Side-chain swaps in a minibinder against a DUF1878 protein

The target was a DUF1878 domain-containing protein from Priestia koreensis.

Target sequence: MEPLEARVRRLEYYIELALDANGVHKKPFFEMVIQHELEKEEVAAIYKLCEEVYERYVQQKKEGLVNYMPLLTHFVGMLNIKLPPHQTIQALWEQGMYTDLMKELFMLSSQVRG

Starting binder: MTPAQRQLARIAAQGFRFERAVERHEAAIRAGASGPEVDRTRRRYLREYDRLKQMVVDYLREN

Co-folded model of the target and the binder:
């Protein structure tokens, strides 16, 4: 029977091969997931947060409201603490996830940072 | 936990306090509470939001 540790090392090597083949550097949010060791359930919660903020964004745009600070506040306040918010917003935008929202949040976050 | 993560944890706790304050204000309205009580709960949730916002701003400037 193969030792558990040997099986883990083999799977880690297969993962490295797969990341190279798929160009993980082009998927900055997935790279953050890996680097910060997020579990599958933690990633699902991030997607749910993004969906909730996106729904508010769509409603706010529909009403002609342009102050997005409450959305940024919501996102940062609810984001998994393993992830740095500004860099996560940038990674989501660059990976093409929730792009119009993440562009607005990135611009606002950048303005706050100076 | 890093200092930055500790900051984020404090932000999350304040987010919870803000949400509770919003619920208390909405509950007061649904219950037909007096004008002064509705005003008090309104001022409370606005203050909790301002605190949360300032903590987020501070975090972004520092990190």
């Amino acid at each position: 029977m193969e030792p558990l540790e040997a099986r883990v090392r083999r799977l880690e090597y297969y993962i490295e091969l797969a990341l190279d083949a798929n160009g993980v550097h082009k998927k900055p949010f997935f790279e953050m997931v890996i680097q910060h060791e997020l579990e599958k359930e933690e990633v699902a919660a991030i997607y749910k947060l993004c969906e909730e903020v996106y729904e508010r964004y769509v409603q706010q745009k529909k009403e002609g409201l342009v102050n997005y600070m409450p959305l940024l506040t919501h996102f940062v306040g609810m984001l998994n603490i393993k992830l740095p918010p500004h860099q996560t917003i940038q990674a989501l935008w660059e990976q093409g996830m929730y792009t119009d929202l993440m562009k607005e949040l990135f611009m606002l976050s950048s303005q706050v940072r100076g | 936990m890093t200092p930055a993560q500790r900051q984020l944890a404090r932000i999350a706790a304040q987010g919870f306090r803000f949400e509770r304050a919003v619920e208390r204000h909405e509950a007061a309205i649904r219950a037909g509470a007096s004008g002064p009580e509705v005003d008090r709960t309104r001022r409370r949730y606005l203050r909790e939001y301002d605190r949360l916002k300032q903590m987020v701003v501070d975090y972004l400037r520092e990190n």

Nothing here was measured; every structure and every effect on binding is a prediction.

The first mutant carried L52W in the binder's second helix, where leucine had rested against target T73. Binding after L52W was predicted to be stronger. Tryptophan kept T73 and also reached target H74, G77 and M78, probably because its broad ring could lie close to the helix where glycine has no side chain. This mutant became the reference, the best design so far, on which further swaps were made and judged.

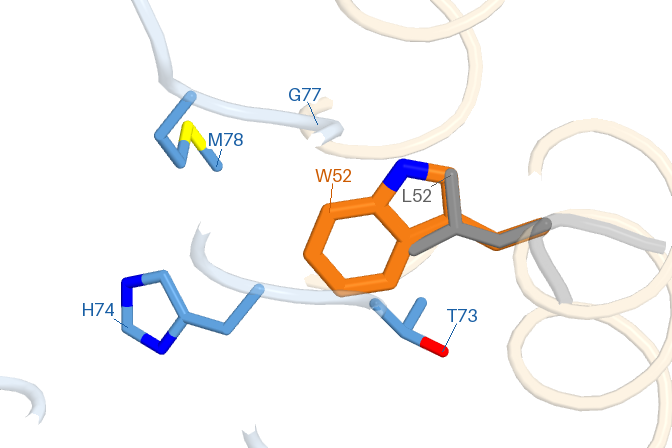
L52W beside target T73, H74, G77 and M78, with the old side chain gray, the new one orange and target residues blue. Dashes in these pictures mark polar contacts in a single prediction; the text counts only contacts that most of the models share.

L60S and R61K changed the end of the second helix. Both old residues touched target V112, and R61 also hydrogen-bonded to its backbone. Modelled against the target, this variant showed a large loss in affinity. It could not be placed reliably, so new contacts were unknown. Polar serine may have given up useful hydrophobic packing, though either swap could have been responsible.

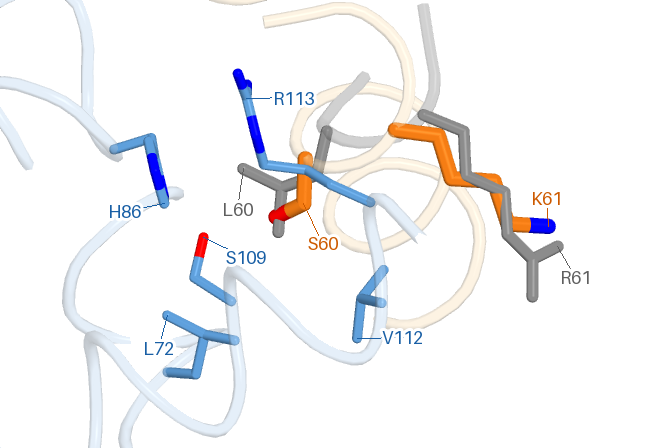
L60S and R61K laid onto the reference pose, near target S109, V112 and R113.

E19Q altered a first-helix glutamate that grazed target M78, while R61F replaced the arginine bonded to target V112. The pair was predicted to impair binding severely, and no dependable bound arrangement emerged. Phenylalanine's side chain cannot donate a hydrogen bond, a plausible cost, although E19Q may have contributed.

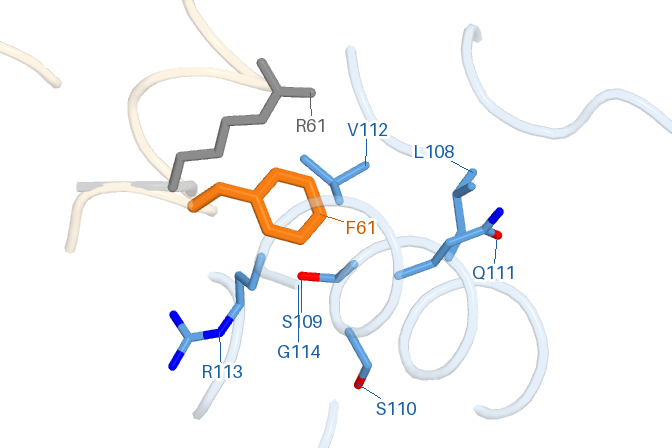
R61F laid onto the reference pose, near target Q111, V112 and R113.

W52N replaced the tryptophan covering target T73, H74, G77 and M78, and V57F replaced a second-helix valine touching target V112. Together they were a large loss for predicted binding. The binder's position became uncertain. Small, polar asparagine probably could not cover the same surface, and phenylalanine may have crowded its neighbours.

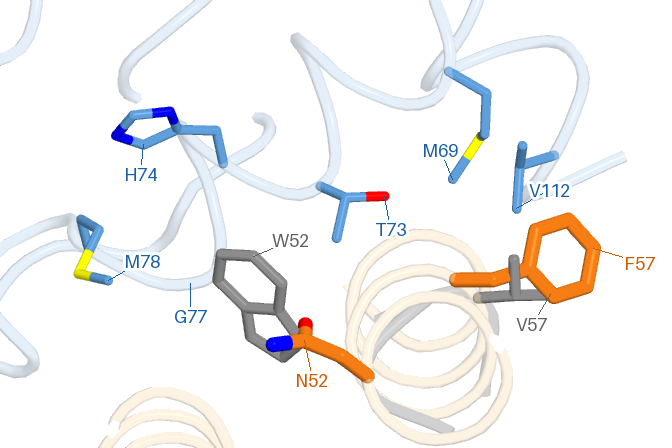
W52N and V57F laid onto the reference pose, near target T73, G77, M78 and V112.

L8E changed a first-helix leucine that lay against target I81 and P85. Computed binding after L8E was far weaker, with no trustworthy placement. This single swap suggested that a charged carboxylate was poorly suited to those two nonpolar residues, which offer nothing to replace the water it would shed.

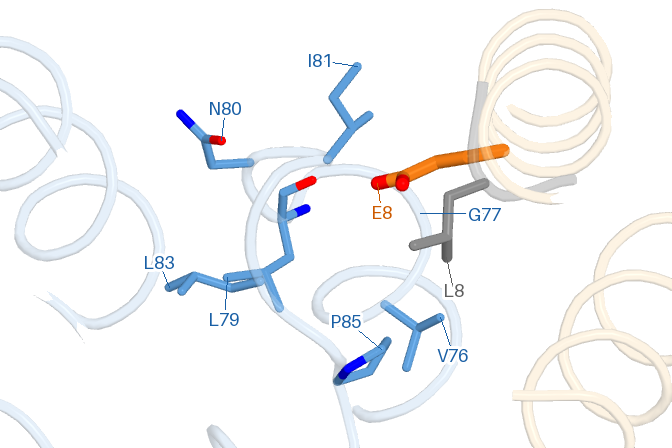
L8E with target I81, L83 and P85.

A9G changed a first-helix alanine that brushed target I81, and Y59R a second-helix tyrosine resting on target P85. This variant showed a large loss in predicted affinity. Glycine made no lasting contact, while arginine still touched P85. Binder I11 gained target G77, binder L60 gained target L72, and binder Y49 hydrogen-bonded to target T73, but binder L8 lost P85. Glycine may have loosened its helix, or arginine may have fitted proline less well than an aromatic ring did.

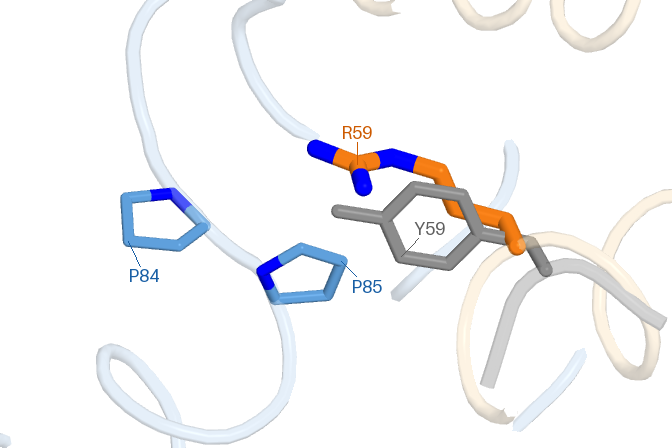
Y59R with target P84 and P85.

L60F, on its own, enlarged the leucine that met target V112. By prediction, it probably impaired binding. Yet phenylalanine touched target L72, V76, P85, H86, S109, V112 and R113, so the contacts did not explain the decline. Perhaps the rigid ring fitted awkwardly; touching more residues need not mean packing better.

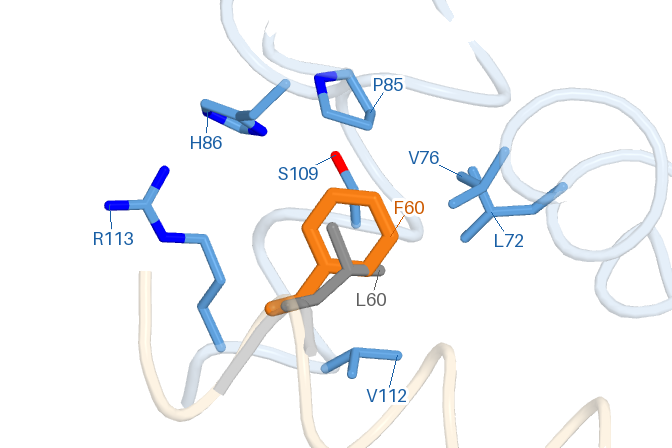
L60F among target L72, V76, P85, H86, S109, V112 and R113.

W52L restored the starting leucine in place of the ring spanning target T73, H74, G77 and M78, while V57L lengthened the valine beside target V112. The combination was a heavy loss for modelled binding. No clear bound structure resulted. Giving up tryptophan's reach was likely part of the cause, consistent with the first mutant, but the share due to V57L was unknown.

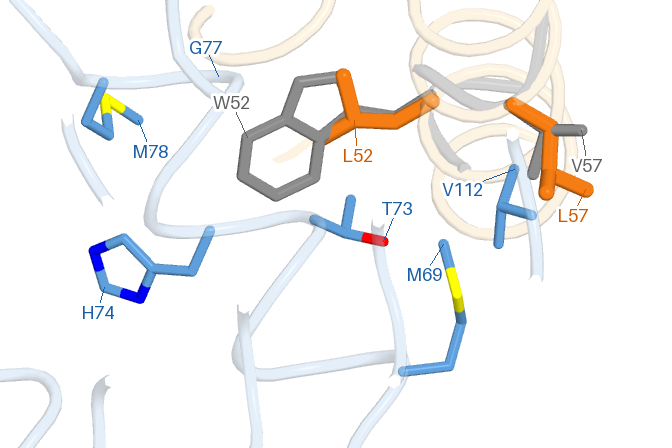
W52L and V57L laid onto the reference pose, near target T73, G77, M78 and V112.

W52L next came with L60E, replacing both that tryptophan and the leucine against target V112. Binding after these swaps was expected to be far weaker, and the binder again lacked a reliable position. Less coverage around target G77 and a charge beside nonpolar V112 could both have hurt.

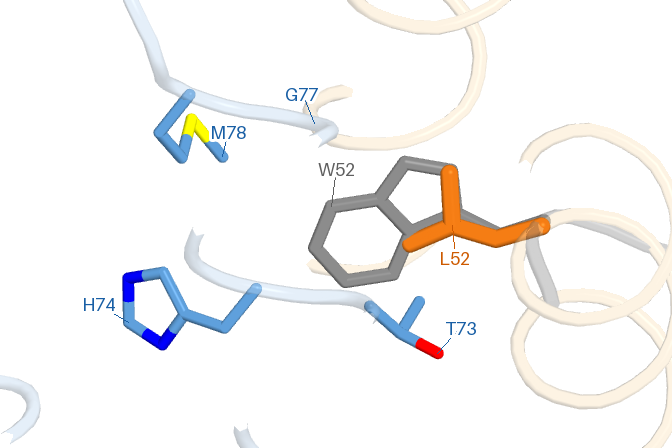
W52L laid onto the reference pose, near target T73, H74, G77 and M78.

E19K reversed a charge at the edge of target M78, and Y59F removed the hydroxyl from the tyrosine on target P85. Assessed against the target, the variant had much lower predicted affinity. Its placement was too uncertain to reveal why. The hydroxyl may have mattered, or lysine may have been unwelcome in an already arginine-rich helix.

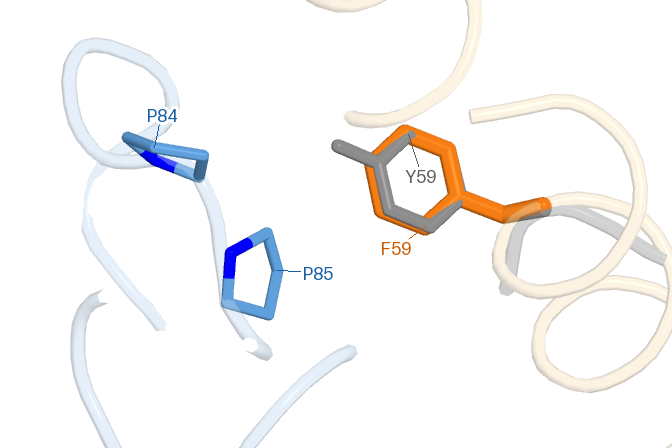
Y59F laid onto the reference pose, near target P84 and P85.

Y59L changed only the tyrosine resting on target P85. It was predicted to impair binding greatly, leaving no convincing complex. Since leucine is also hydrophobic, that property alone seemed insufficient. Flat aromatic rings often stack well on proline, which may have been tyrosine's contribution.

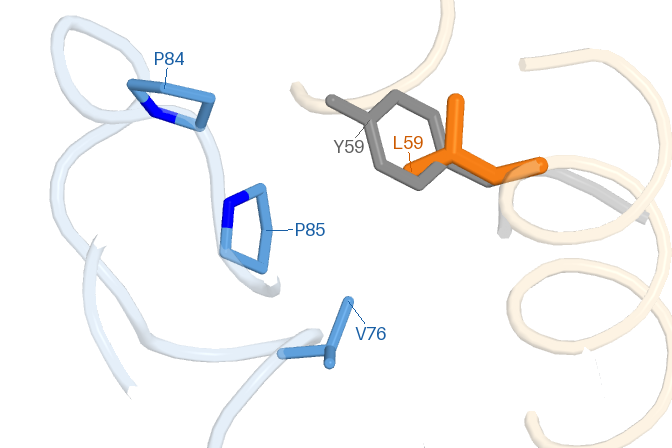
Y59L laid onto the reference pose, near target V76, P84 and P85.

Q5N shortened a first-helix glutamine that skimmed target I81 and K82, while L8I reshaped the leucine on target I81 and P85. The pair was a large loss for computed binding, and its contacts could not be established. Isoleucine branches closer to the backbone than leucine and asparagine favors helices less than glutamine, so either seemingly mild swap might have disturbed the fit.

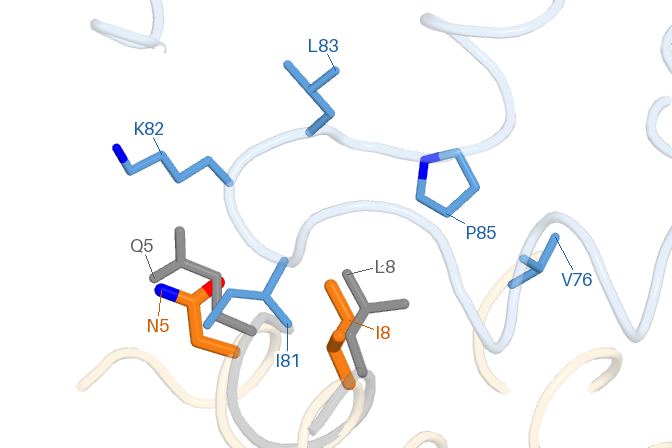
L8I and Q5N with target I81, K82 and P85.

Y49L replaced a second-helix tyrosine lying on target P70 and T73. N63S changed the binder's terminal loop residue, which made a backbone hydrogen bond to target R113. Predicted binding after the two swaps was weaker. Serine kept that bond and added another to R113, but leucine held no consistent contact. Losing the ring's packing probably outweighed the exposed extra bond. The reference still carried only L52W.

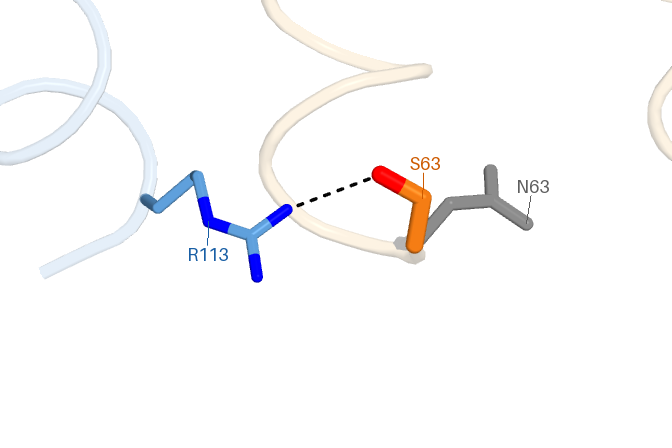
N63S with target R113.

A12K lengthened a first-helix alanine that just reached target G77, and K53A trimmed a second-helix lysine lying against target M69. This variant showed a gain in predicted affinity and became the reference. The new lysine lightly brushed target G77 through I81, the new alanine grazed target T73, and binder L60 picked up target L72. Such faint contacts did not clearly explain the gain, and neither swap could be credited alone.

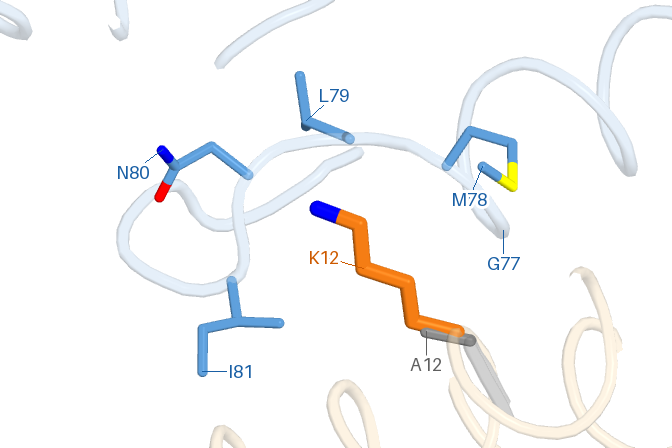
A12K with target G77, M78, L79, N80 and I81.

E19F replaced the glutamate at the fringe of target M78, and Y49F removed the hydroxyl from a tyrosine that now touched only target T73. Together they were predicted to improve binding, and both were carried forward. Binder F19 settled against target H74 and M78, and binder F49 against target P70 and T73. Binder M1 and A53 also packed against target I81 and T73 respectively, while binder K12 hydrogen-bonded to the backbone of target M78. Broader nonpolar coverage of the target helix was a likely reason, though the swaps were not separated.

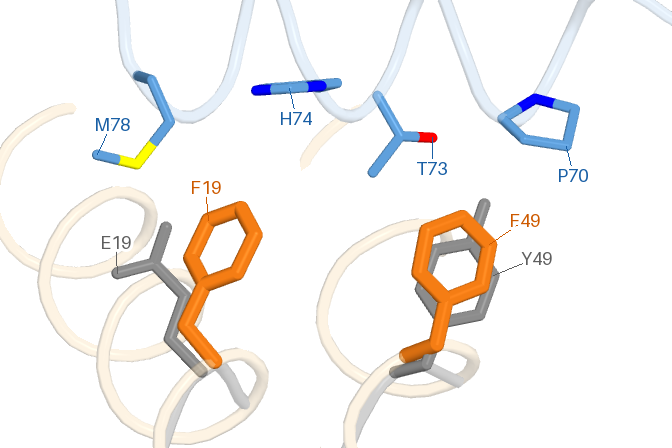
Y49F and E19F with target P70, T73, H74 and M78.

K12H replaced the lysine that touched and hydrogen-bonded to target M78, and A53T the alanine against target T73. The pair was roughly binding-neutral in the prediction, so the reference stayed. Histidine touched target M78 and I81 and bonded to the backbone of target L79; threonine touched target M69 and T73 and bonded to the latter. Binder I11 and L60 gained target G77 and S109 respectively, but binder M1 lost target I81 and binder F19 lost target H74. The gains and losses may have cancelled.

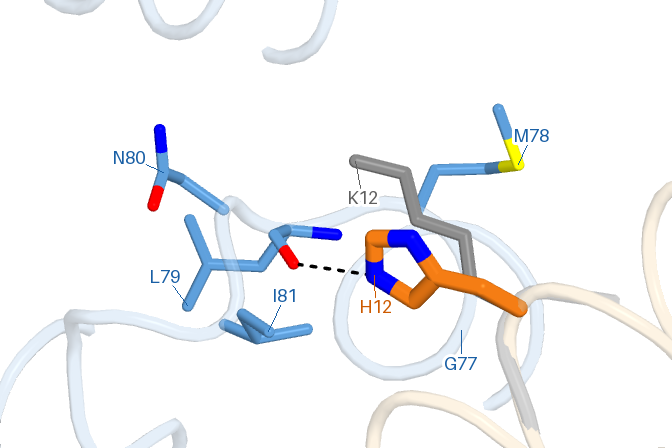
K12H with target M78, L79 and I81.

The best design carried A12K, E19F, Y49F, L52W and K53A. Its interface was modelled with confidence, and its predicted binding was far better than that of the start.

Final binder: MTPAQRQLARIKAQGFRFFRAVERHEAAIRAGASGPEVDRTRRRYLREFDRWAQMVVDYLREN

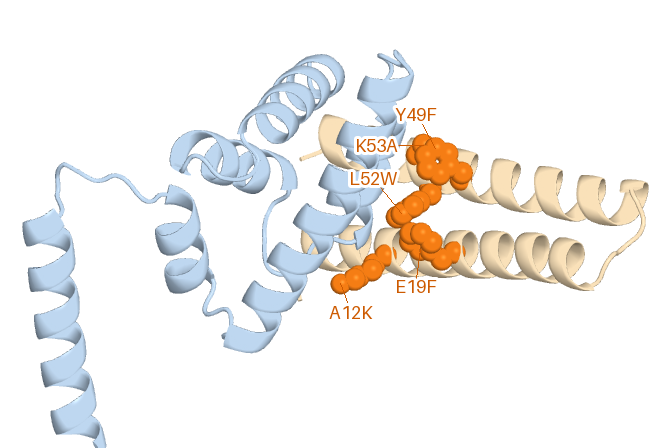
The final complex, with the target pale blue, the binder pale orange and side chains that differ from the start as orange spheres.

Overall, the predictions favored aromatic coverage of the target helix from P70 to M78. Tryptophan at binder position 52 had the clearest support, having helped as a single swap. Phenylalanines at 19 and 49 were favored as a pair, as were lysine at 12 and alanine at 53, where histidine and threonine together did about as well. Both lysine and histidine at 12 could hydrogen-bond to the target backbone.

Around target I81 and P85, the predictions favored keeping binder L8 and Y59. Near target V112 and R113, the best design retained binder V57, L60, R61 and N63, although only L60 was tested alone. Binder F16 on target M78 and binder V56 on target T73 and V76 also formed part of the interface but were never varied. The clearest things to avoid were a negative charge at 8, leucine in place of the ring at 59 and a bulky ring at 60. Paired swaps also argued, less directly, against shrinking 52, losing the ring at 49 or making 60 polar.